Q: The target is an AbrB/MazE/SpoVT family DNA-binding domain-containing protein from Chitinophaga.

Target sequence: MSQFQVKVGGHEIGVTQSDENTFIVRLPDKTIHLVRKQDNEGANHWFEEGKDNETPQLSDLGTAIEKHLLSN

Starting nanobody, numbered sequentially: QVQLQESGGGLVQAGGSLRLSCAASGTTLRYAITGWYRQAPGKEREFVAAINSPRFIDYADSVKGRFTISRDNAKNTVYLQMNSLKPEDTAVYYCAVKRWDSSLGSYSVYWGQGTQVTVSS

This is the structural model for those sequences.
Amino acid sequence: MSQFQVKVGGHEIGVTQSDENTFIVRLPDKTIHLVRKQDNEGANHWFEEGKDNETPQLSDLGTAIEKHLLSN
Amino acid sequence: QVQLQESGGGLVQAGGSLRLSCAASGTTLRYAITGWYRQAPGKEREFVAAINSPRFIDYADSVKGRFTISRDNAKNTVYLQMNSLKPEDTAVYYCAVKRWDSSLGSYSVYWGQGTQVTVSS
Repeated sequence: MSQFQVKVGGHEIGVTQSDENTFIVRLPDKTIHLVRKQDNEGANHWFEEGKDNETPQLSDLGTAIEKHLLSN
Repeated sequence: QVQLQESGGGLVQAGGSLRLSCAASGTTLRYAITGWYRQAPGKEREFVAAINSPRFIDYADSVKGRFTISRDNAKNTVYLQMNSLKPEDTAVYYCAVKRWDSSLGSYSVYWGQGTQVTVSS
């Protein structure tokens, strides 16, 4: 597992990459499991595991994770 | 067995253009971070460009506005379009693929053999 921190909305958020497209995200109030899925155009979409929700909050977390992966 | 095959290098006049390709086999580029690095004689290998996904792309300052990285998932190939080439761009260009390895629980990095780009004035 790979562990790192990202900054979202002024908060330092702990992230563990558990597999290629799965991430455990430790928010201030809860821990969530993110799943990344790429569409046919190559863009990534971010969902909570077991749900079909794309929210601005999940997208913000995904953006921070993608920026981290690009630089590290 | 992962193999990366660069192509598209050669000799070009200053101001000219080249398009480099890196075709991957034995892995998929779909979720990988892929990039280009270059090394001139007597210098350290330096970063040129990287792509995670179409909206998450990075460039070295020295190539911004002149070089464009892209990836075609269907062809399992990453490209570097190099425009307005300068003699300072002369180097061996290497493709690199950073891909999650589930058996290791971490990333592995794979390198191509390199393609020579020579820009004459």

A: All structures and outcomes here are a structural model's predictions, plausible but untested by experiment.

Q: What does Ser53→Gln/Gly105→Trp do to the nanobody? Ser53 in CDR2 hydrogen-bonds to the target's Glu66, and Gly105 in CDR3 makes a backbone-to-backbone hydrogen bond with the target's Met1.

A: The design ranks far lower than the start, which remains the running best. The model cannot place it reliably. Both positions may lack room for a larger side chain, but either replacement could be responsible.

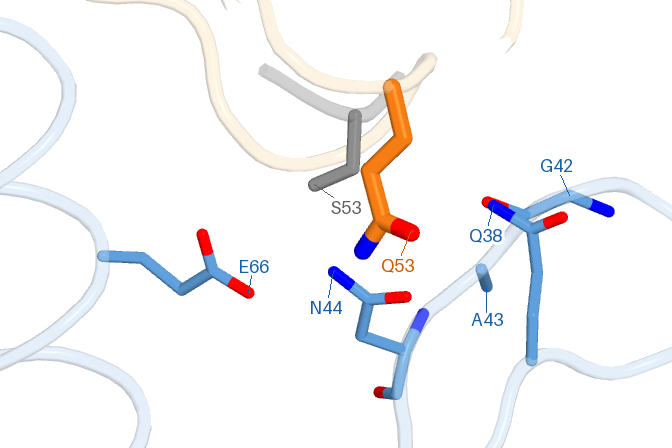
Ser53→Gln near the target's Asn44 and Glu66, with the old side chain gray, the new one orange and target residues blue. Here and below, any dashes link polar atoms that lie close in one sampled model; only those that persist from model to model count as bonds in the text.

Q: And Trp100→Asn? This CDR3 tryptophan lies against the target's Ser2, Gln17, Asp19 and Glu20, and hydrogen-bonds to Asp19.

A: The predicted effect is strongly negative, and no dependable binding position emerges. Asparagine can donate a hydrogen bond but cannot cover the same surface, so the broad ring probably anchors this loop.

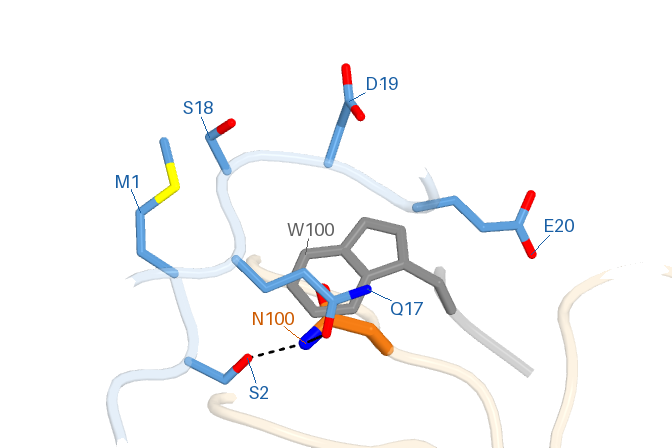
Trp100→Asn beside the target's Ser2, Gln17, Asp19 and Glu20.

Q: What about Tyr31→Asn/Ile51→Val? Tyr31 in CDR1 contacts the target's Glu20, Asn21, Arg36 and Gln38, and hydrogen-bonds to the Gln38 backbone. Ile51 in CDR2 only grazes the target's Leu70.

A: This design is predicted to bind much worse. Asn31 hydrogen-bonds to Gln38 but loses the ring's packing, while Val51 stays peripheral. The binder's Arg30 gains a bond to the target's Asp39 backbone, but its Asn52 and Asn73 each lose one. The missing ring is the likelier cause, though it is not isolated.

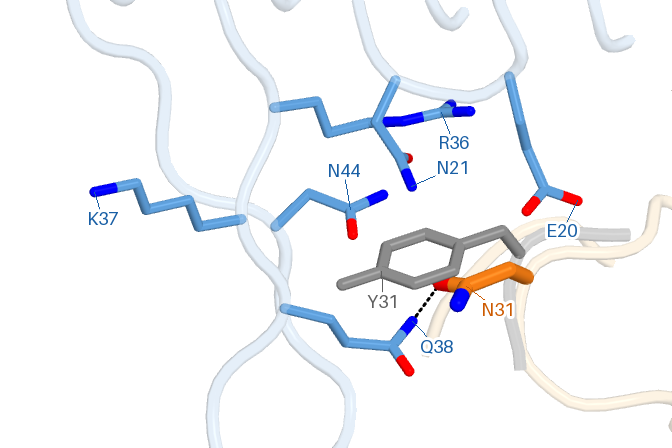
Tyr31→Asn among the target's Glu20, Asn21, Arg36 and Gln38.

Q: How does Phe56→Lys/Tyr107→Ile fare? Phe56 in CDR2 rests on the target's helix at Thr63, Glu66 and Lys67. Tyr107 in CDR3 touches the target's Gln17 and Leu69, hydrogen-bonding to Gln17.

A: It ranks far lower, and its placement is uncertain. Two aromatic contacts go at once, and a lysine might also be repelled by the target's Lys67. Their shares of the loss cannot be separated.

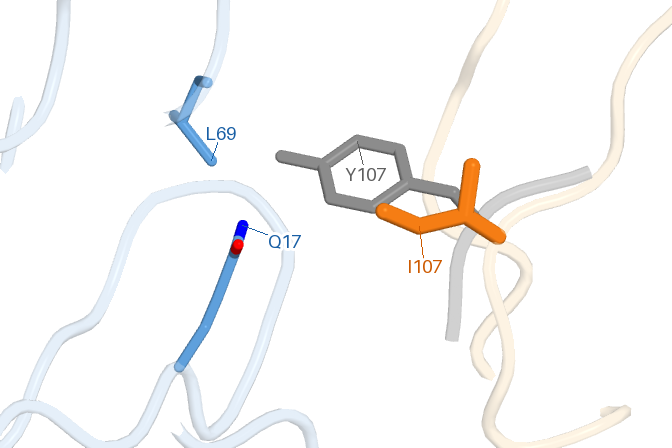
Tyr107→Ile overlaid on the earlier pose, near the target's Gln17 and Leu69.

Q: And Arg30→Leu/Phe56→Leu? Arg30 in CDR1 leans on the target's Gln38 and hydrogen-bonds to its backbone, while Phe56 covers that same stretch of helix.

A: The modelled interaction gets weaker. Leu30 touches Gln38 without the hydrogen bond, and Leu56 reaches Glu66 and Lys67 but not Thr63. Nearby, the binder's Tyr31 gains contacts, Asn52 switches its bond from the target's Glu66 to Asn44, and Asn73 loses its bond to Gln38. Leucine may cover the helix less well than a flat ring.

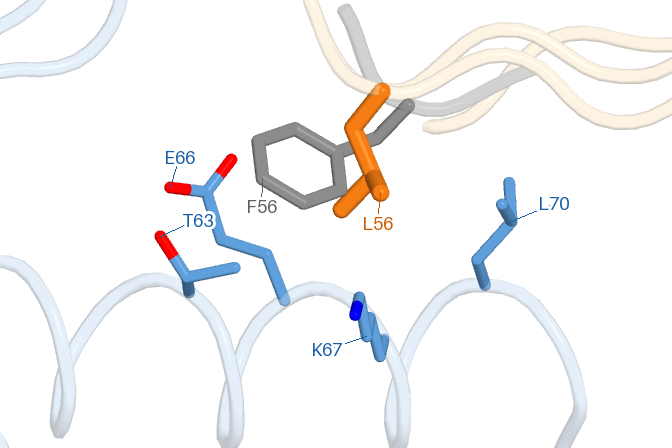
Phe56→Leu by the target's Thr63, Glu66, Lys67 and Leu70.

Q: What happens with Ile51→Met, where the isoleucine just brushes the target's Leu70?

A: The ranking is essentially unchanged, so the start is kept. Methionine makes equally little contact, although the binder's Lys98 loses a bond to the target's Leu69 backbone. Position 51 seems to contribute little directly.

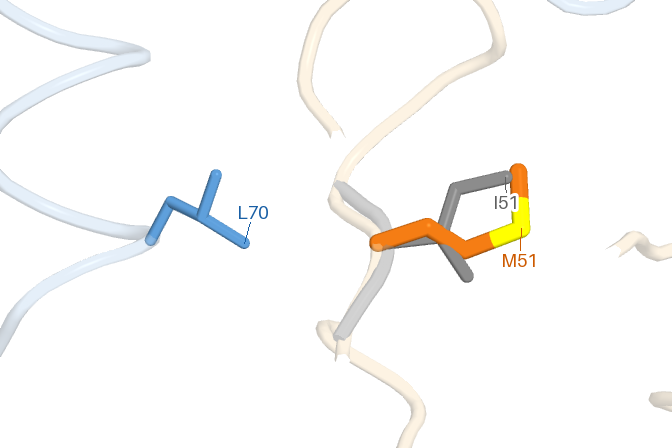
Ile51→Met near the target's Leu70.

Q: What about Arg30→Ser/Tyr31→His? Both old residues touch the target's Gln38 and bond to its backbone, and Tyr31 also reaches Glu20, Asn21 and Arg36.

A: The pair is expected to hurt. Ser30 bonds to Gln38 through its own backbone, His31 packs against only Glu20 and Gln38, and the binder's Asn73 loses its bond to Gln38. A smaller, more polar ring probably fills the site less well.

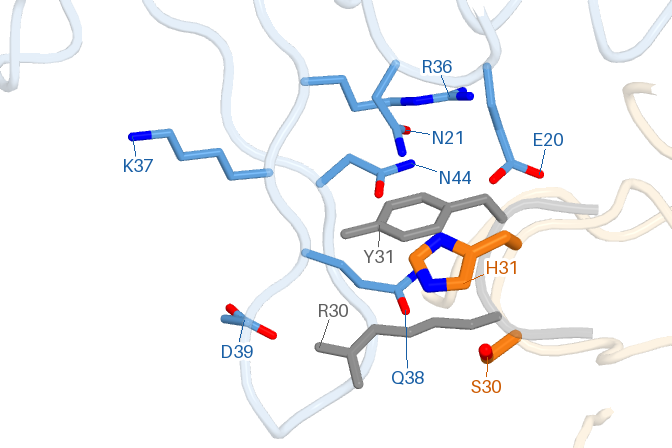
Arg30→Ser/Tyr31→His near the target's Glu20, Asn21, Arg36 and Gln38.

Q: And Ile33→Gln/Lys98→Asp? Ile33 in CDR1 sits against the target's Leu69. Lys98 in CDR3 hydrogen-bonds to the backbones of the target's Leu69 and Asn72.

A: The predicted effect is heavily negative, with no trustworthy arrangement of the complex. Backbone carbonyls at a helix's end suit a positive hydrogen-bond donor, which aspartate is not, and glutamine puts a polar group against leucine. Either could explain it.

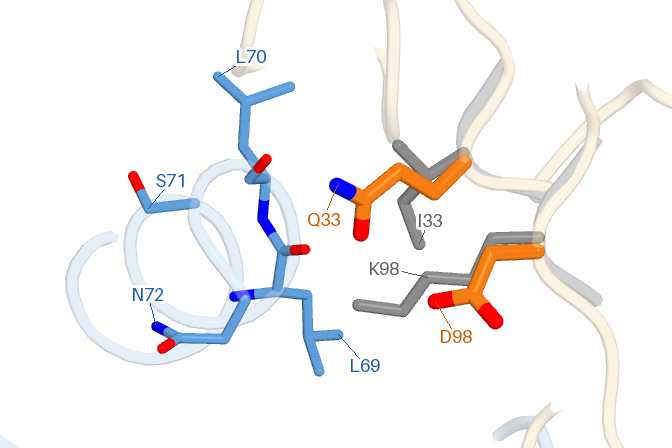
Ile33→Gln/Lys98→Asp overlaid on the earlier pose, beside the target's Leu69, Leu70 and Asn72.

Q: How about Tyr31→Phe/Ile33→Val? Tyr31 has its four target neighbors and its bond to the Gln38 backbone, and Ile33 touches the target's Leu69.

A: This design ranks higher and becomes the running best. Phe31 keeps all four neighbors without the hydrogen bond, and Val33 touches both Leu69 and Leu70. The binder's Trp100 picks up the target's Met1, while Arg30 gives up its packing and its bond to the Gln38 backbone. The ring seems to matter more than the hydroxyl, and valine may fit the helix more closely, but neither replacement can take the credit alone.

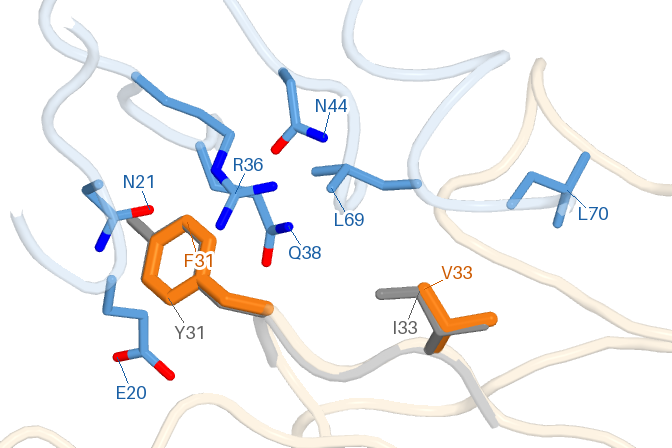
Tyr31→Phe/Ile33→Val with the target's Glu20, Arg36, Gln38, Leu69 and Leu70.

Q: From there, what does Ser53→Thr/Ser102→Thr do? Ser53 hydrogen-bonds to the target's Glu66, and Ser102 in CDR3 to the target's Asp19.

A: The modelled interaction gets much weaker. Thr102 keeps its bond, but Thr53 loses Glu66 and only skims the target's Gly42 and Asn44. The binder's Arg30, Pro54 and Trp100 each lose a contact too. That points toward position 53, where even an extra methyl may disturb the fit.

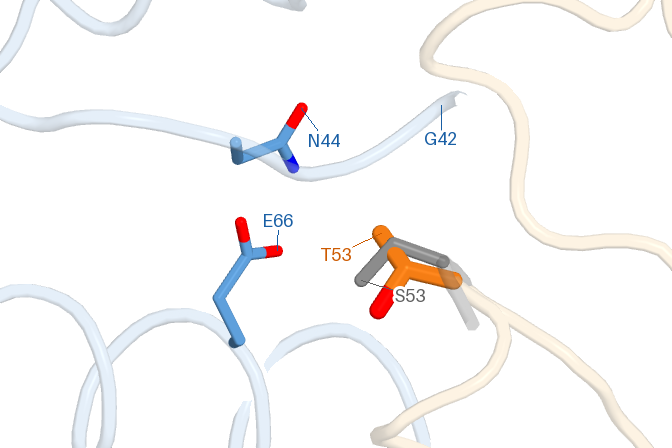
Ser53→Thr near the target's Gly42, Asn44 and Glu66.

Q: And Asn52→Tyr/Gly105→Gln? Asn52 in CDR2 hydrogen-bonds to the side chain and backbone of the target's Glu66 and touches Leu70. Gly105 pairs with the target's Met1 backbone.

A: It is predicted to bind far worse, and the model finds no convincing way to dock it. Tyrosine may crowd the helix, or the CDR3 loop may need glycine's flexibility.

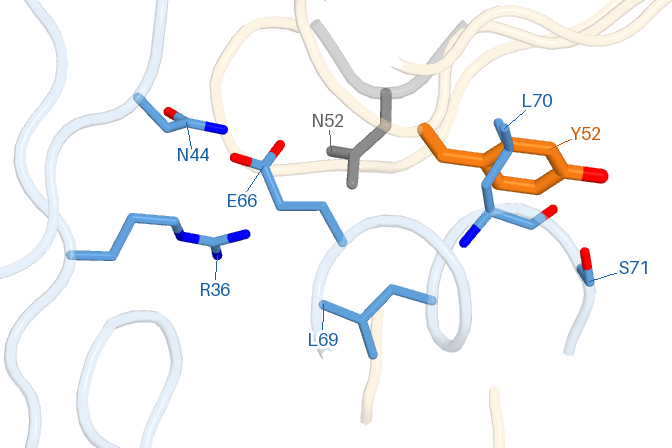
Asn52→Tyr overlaid on the earlier pose, near the target's Asn44, Glu66 and Leu70.

Q: What about Arg30→Asn/Ala50→Leu? Arg30 now bonds to the target's Gln38 through both backbone and side chain, and Ala50 in CDR2 has only marginal contact with the target's Leu70.

A: The predicted effect is neutral, and the running best stays. Asn30 makes both bonds, Leu50 remains marginal, and the binder's Asn52 loses contact with Leu70. Arginine's charge looks dispensable here.

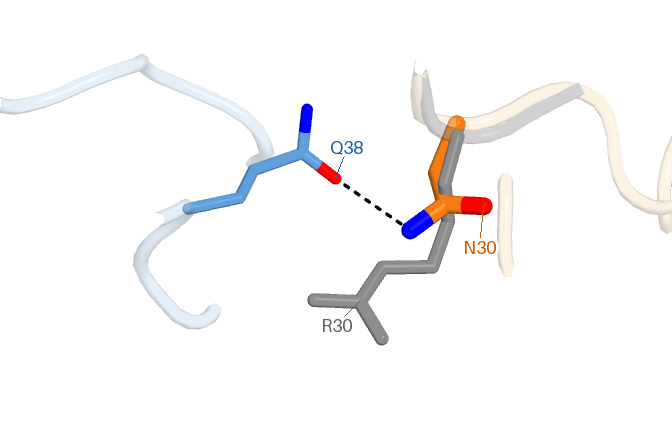
Arg30→Asn beside the target's Gln38.

Q: And Arg30→Ser alone, starting from those same two bonds to the target's Gln38?

A: It ranks about level and is not carried forward. Serine keeps only the bond made by its backbone, suggesting that the side-chain bond adds little.

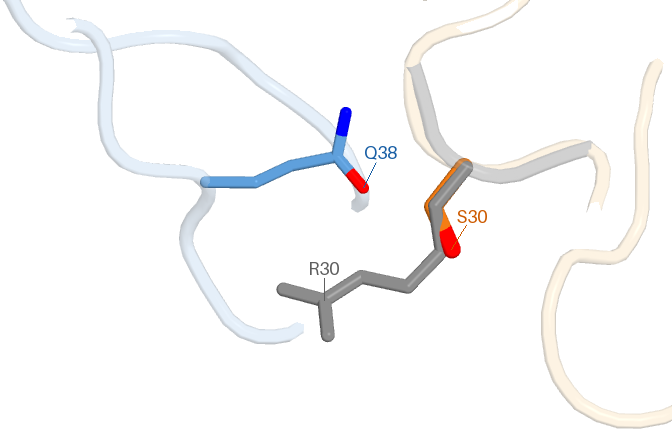
Arg30→Ser beside the target's Gln38.

Q: What does Arg99→Lys do? This CDR3 arginine forms a salt bridge with the target's Glu20.

A: The replacement is expected to help, and this design becomes the running best. Lysine keeps the salt bridge, while the binder's Arg30 trades its backbone bond to the target's Gln38 for packing. The smaller charged group may fit better, but the contacts do not clearly explain the gain.

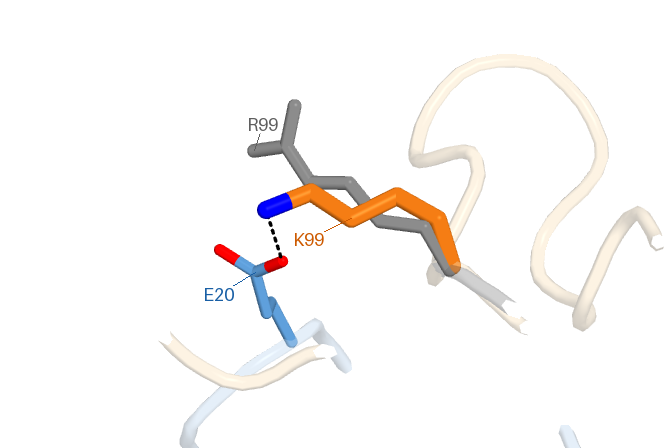
Arg99→Lys facing the target's Glu20.

Q: How does Asn52→Gly fare? Here Asn52 hydrogen-bonds to the target's Glu66 backbone and lies against Leu70.

A: The design ranks far lower. Gly52 loses the bond and hardly reaches Leu70, and the binder's Val33 loses the target's Leu69. The grip on the helix seems to loosen, at least in this sequence.

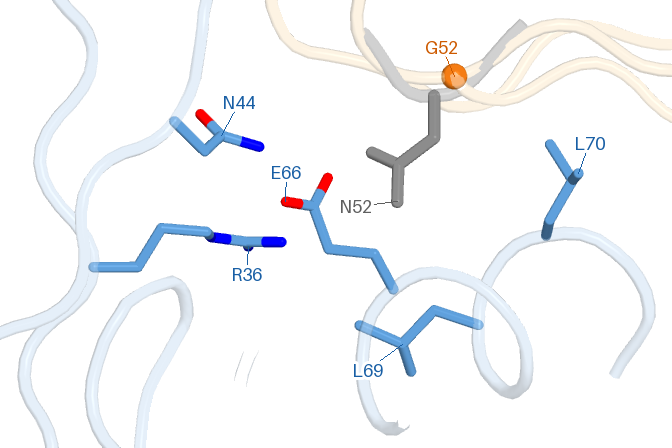
Asn52→Gly near the target's Glu66, Leu69 and Leu70.

Q: And Arg30→Ser/Asn52→Gly together? Arg30 rests against the target's Gln38, and Asn52 has those same Glu66 and Leu70 contacts.

A: The modelled interaction gets stronger, making this the running best. Ser30 only brushes the target's Glu20 and Gln38, and Gly52 only brushes Leu70, so the contacts do not account for it. Serine alone was neutral, before Lys99 came in, and glycine alone was strongly negative. Perhaps shrinking both lets the loops settle differently; in any case, the separate effects do not add up.

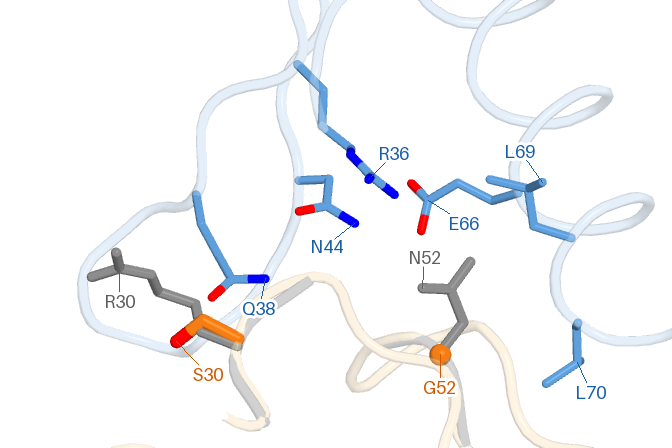
Arg30→Ser/Asn52→Gly near the target's Gln38, Glu66 and Leu70.

Q: What about Ser53→Asp/Lys98→Asn? Ser53 still bonds to the target's Glu66, while Lys98 bonds to the target's Leu69 and Asn72 backbones and touches Asn72.

A: The pair is expected to hurt greatly and is dropped. Asp53 touches the target's Asn44 and bonds to its backbone, but puts a negative charge near Glu66. Asn98 loses both backbone bonds. The binder's Ser30, Phe31 and Arg55 gain contacts, yet charge repulsion and the lost lysine plausibly outweigh them.

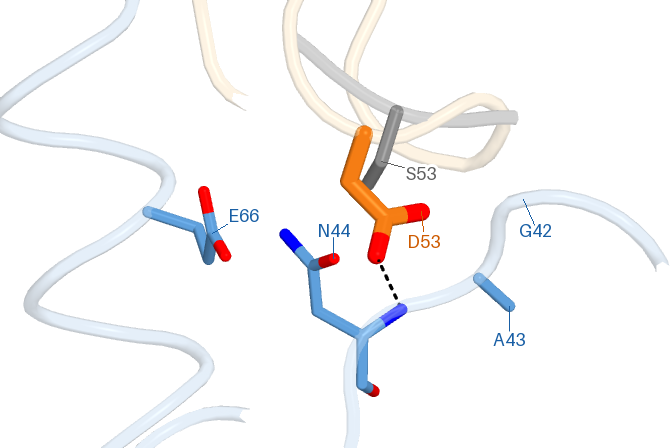
Ser53→Asp near the target's Asn44 and Glu66.

Q: Which design is best overall?

A: The one carrying Arg30→Ser/Tyr31→Phe/Ile33→Val/Asn52→Gly/Arg99→Lys. It ranks far higher than the start, and its interface is predicted with confidence.

Its sequence: QVQLQESGGGLVQAGGSLRLSCAASGTTLSFAVTGWYRQAPGKEREFVAAIGSPRFIDYADSVKGRFTISRDNAKNTVYLQMNSLKPEDTAVYYCAVKKWDSSLGSYSVYWGQGTQVTVSS

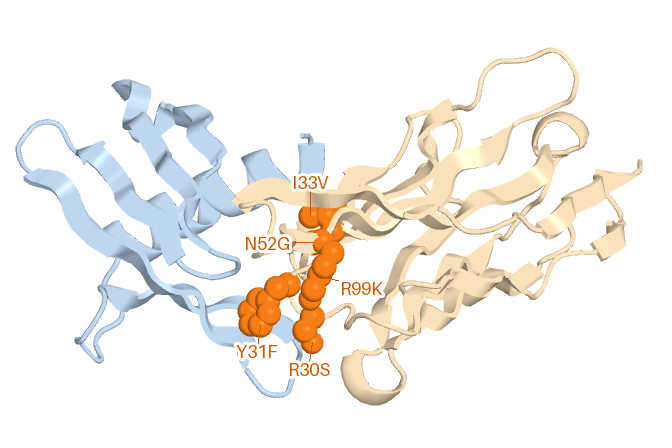
The whole final complex, with the target pale blue, the binder pale orange and side chains that differ from the start as orange spheres.

Q: What does this target want from a binder?

A: The predictions favor broad aromatic contacts: Trp100 over the target's Ser2, Gln17, Asp19 and Glu20, Phe31 against its Glu20, Asn21 and Arg36 to Gln38, and Phe56 on its helix. They also favor a compact hydrophobic residue at binder position 33, by the target's Leu70, and lysines at 98 and 99, for the helix end and Glu20 respectively. The binder's Ser53 suits the target's Glu66. Ser102, Gly105 and Tyr107 hold their contacts in the best design, though, like several of these positions, they were replaced only in pairs.

The predictions argue against shrinking the aromatic rings, enlarging position 53 or making it acidic, and removing Lys98. Binder positions 50 and 51 appear more forgiving, while glycine at 52 is favored only alongside serine at 30.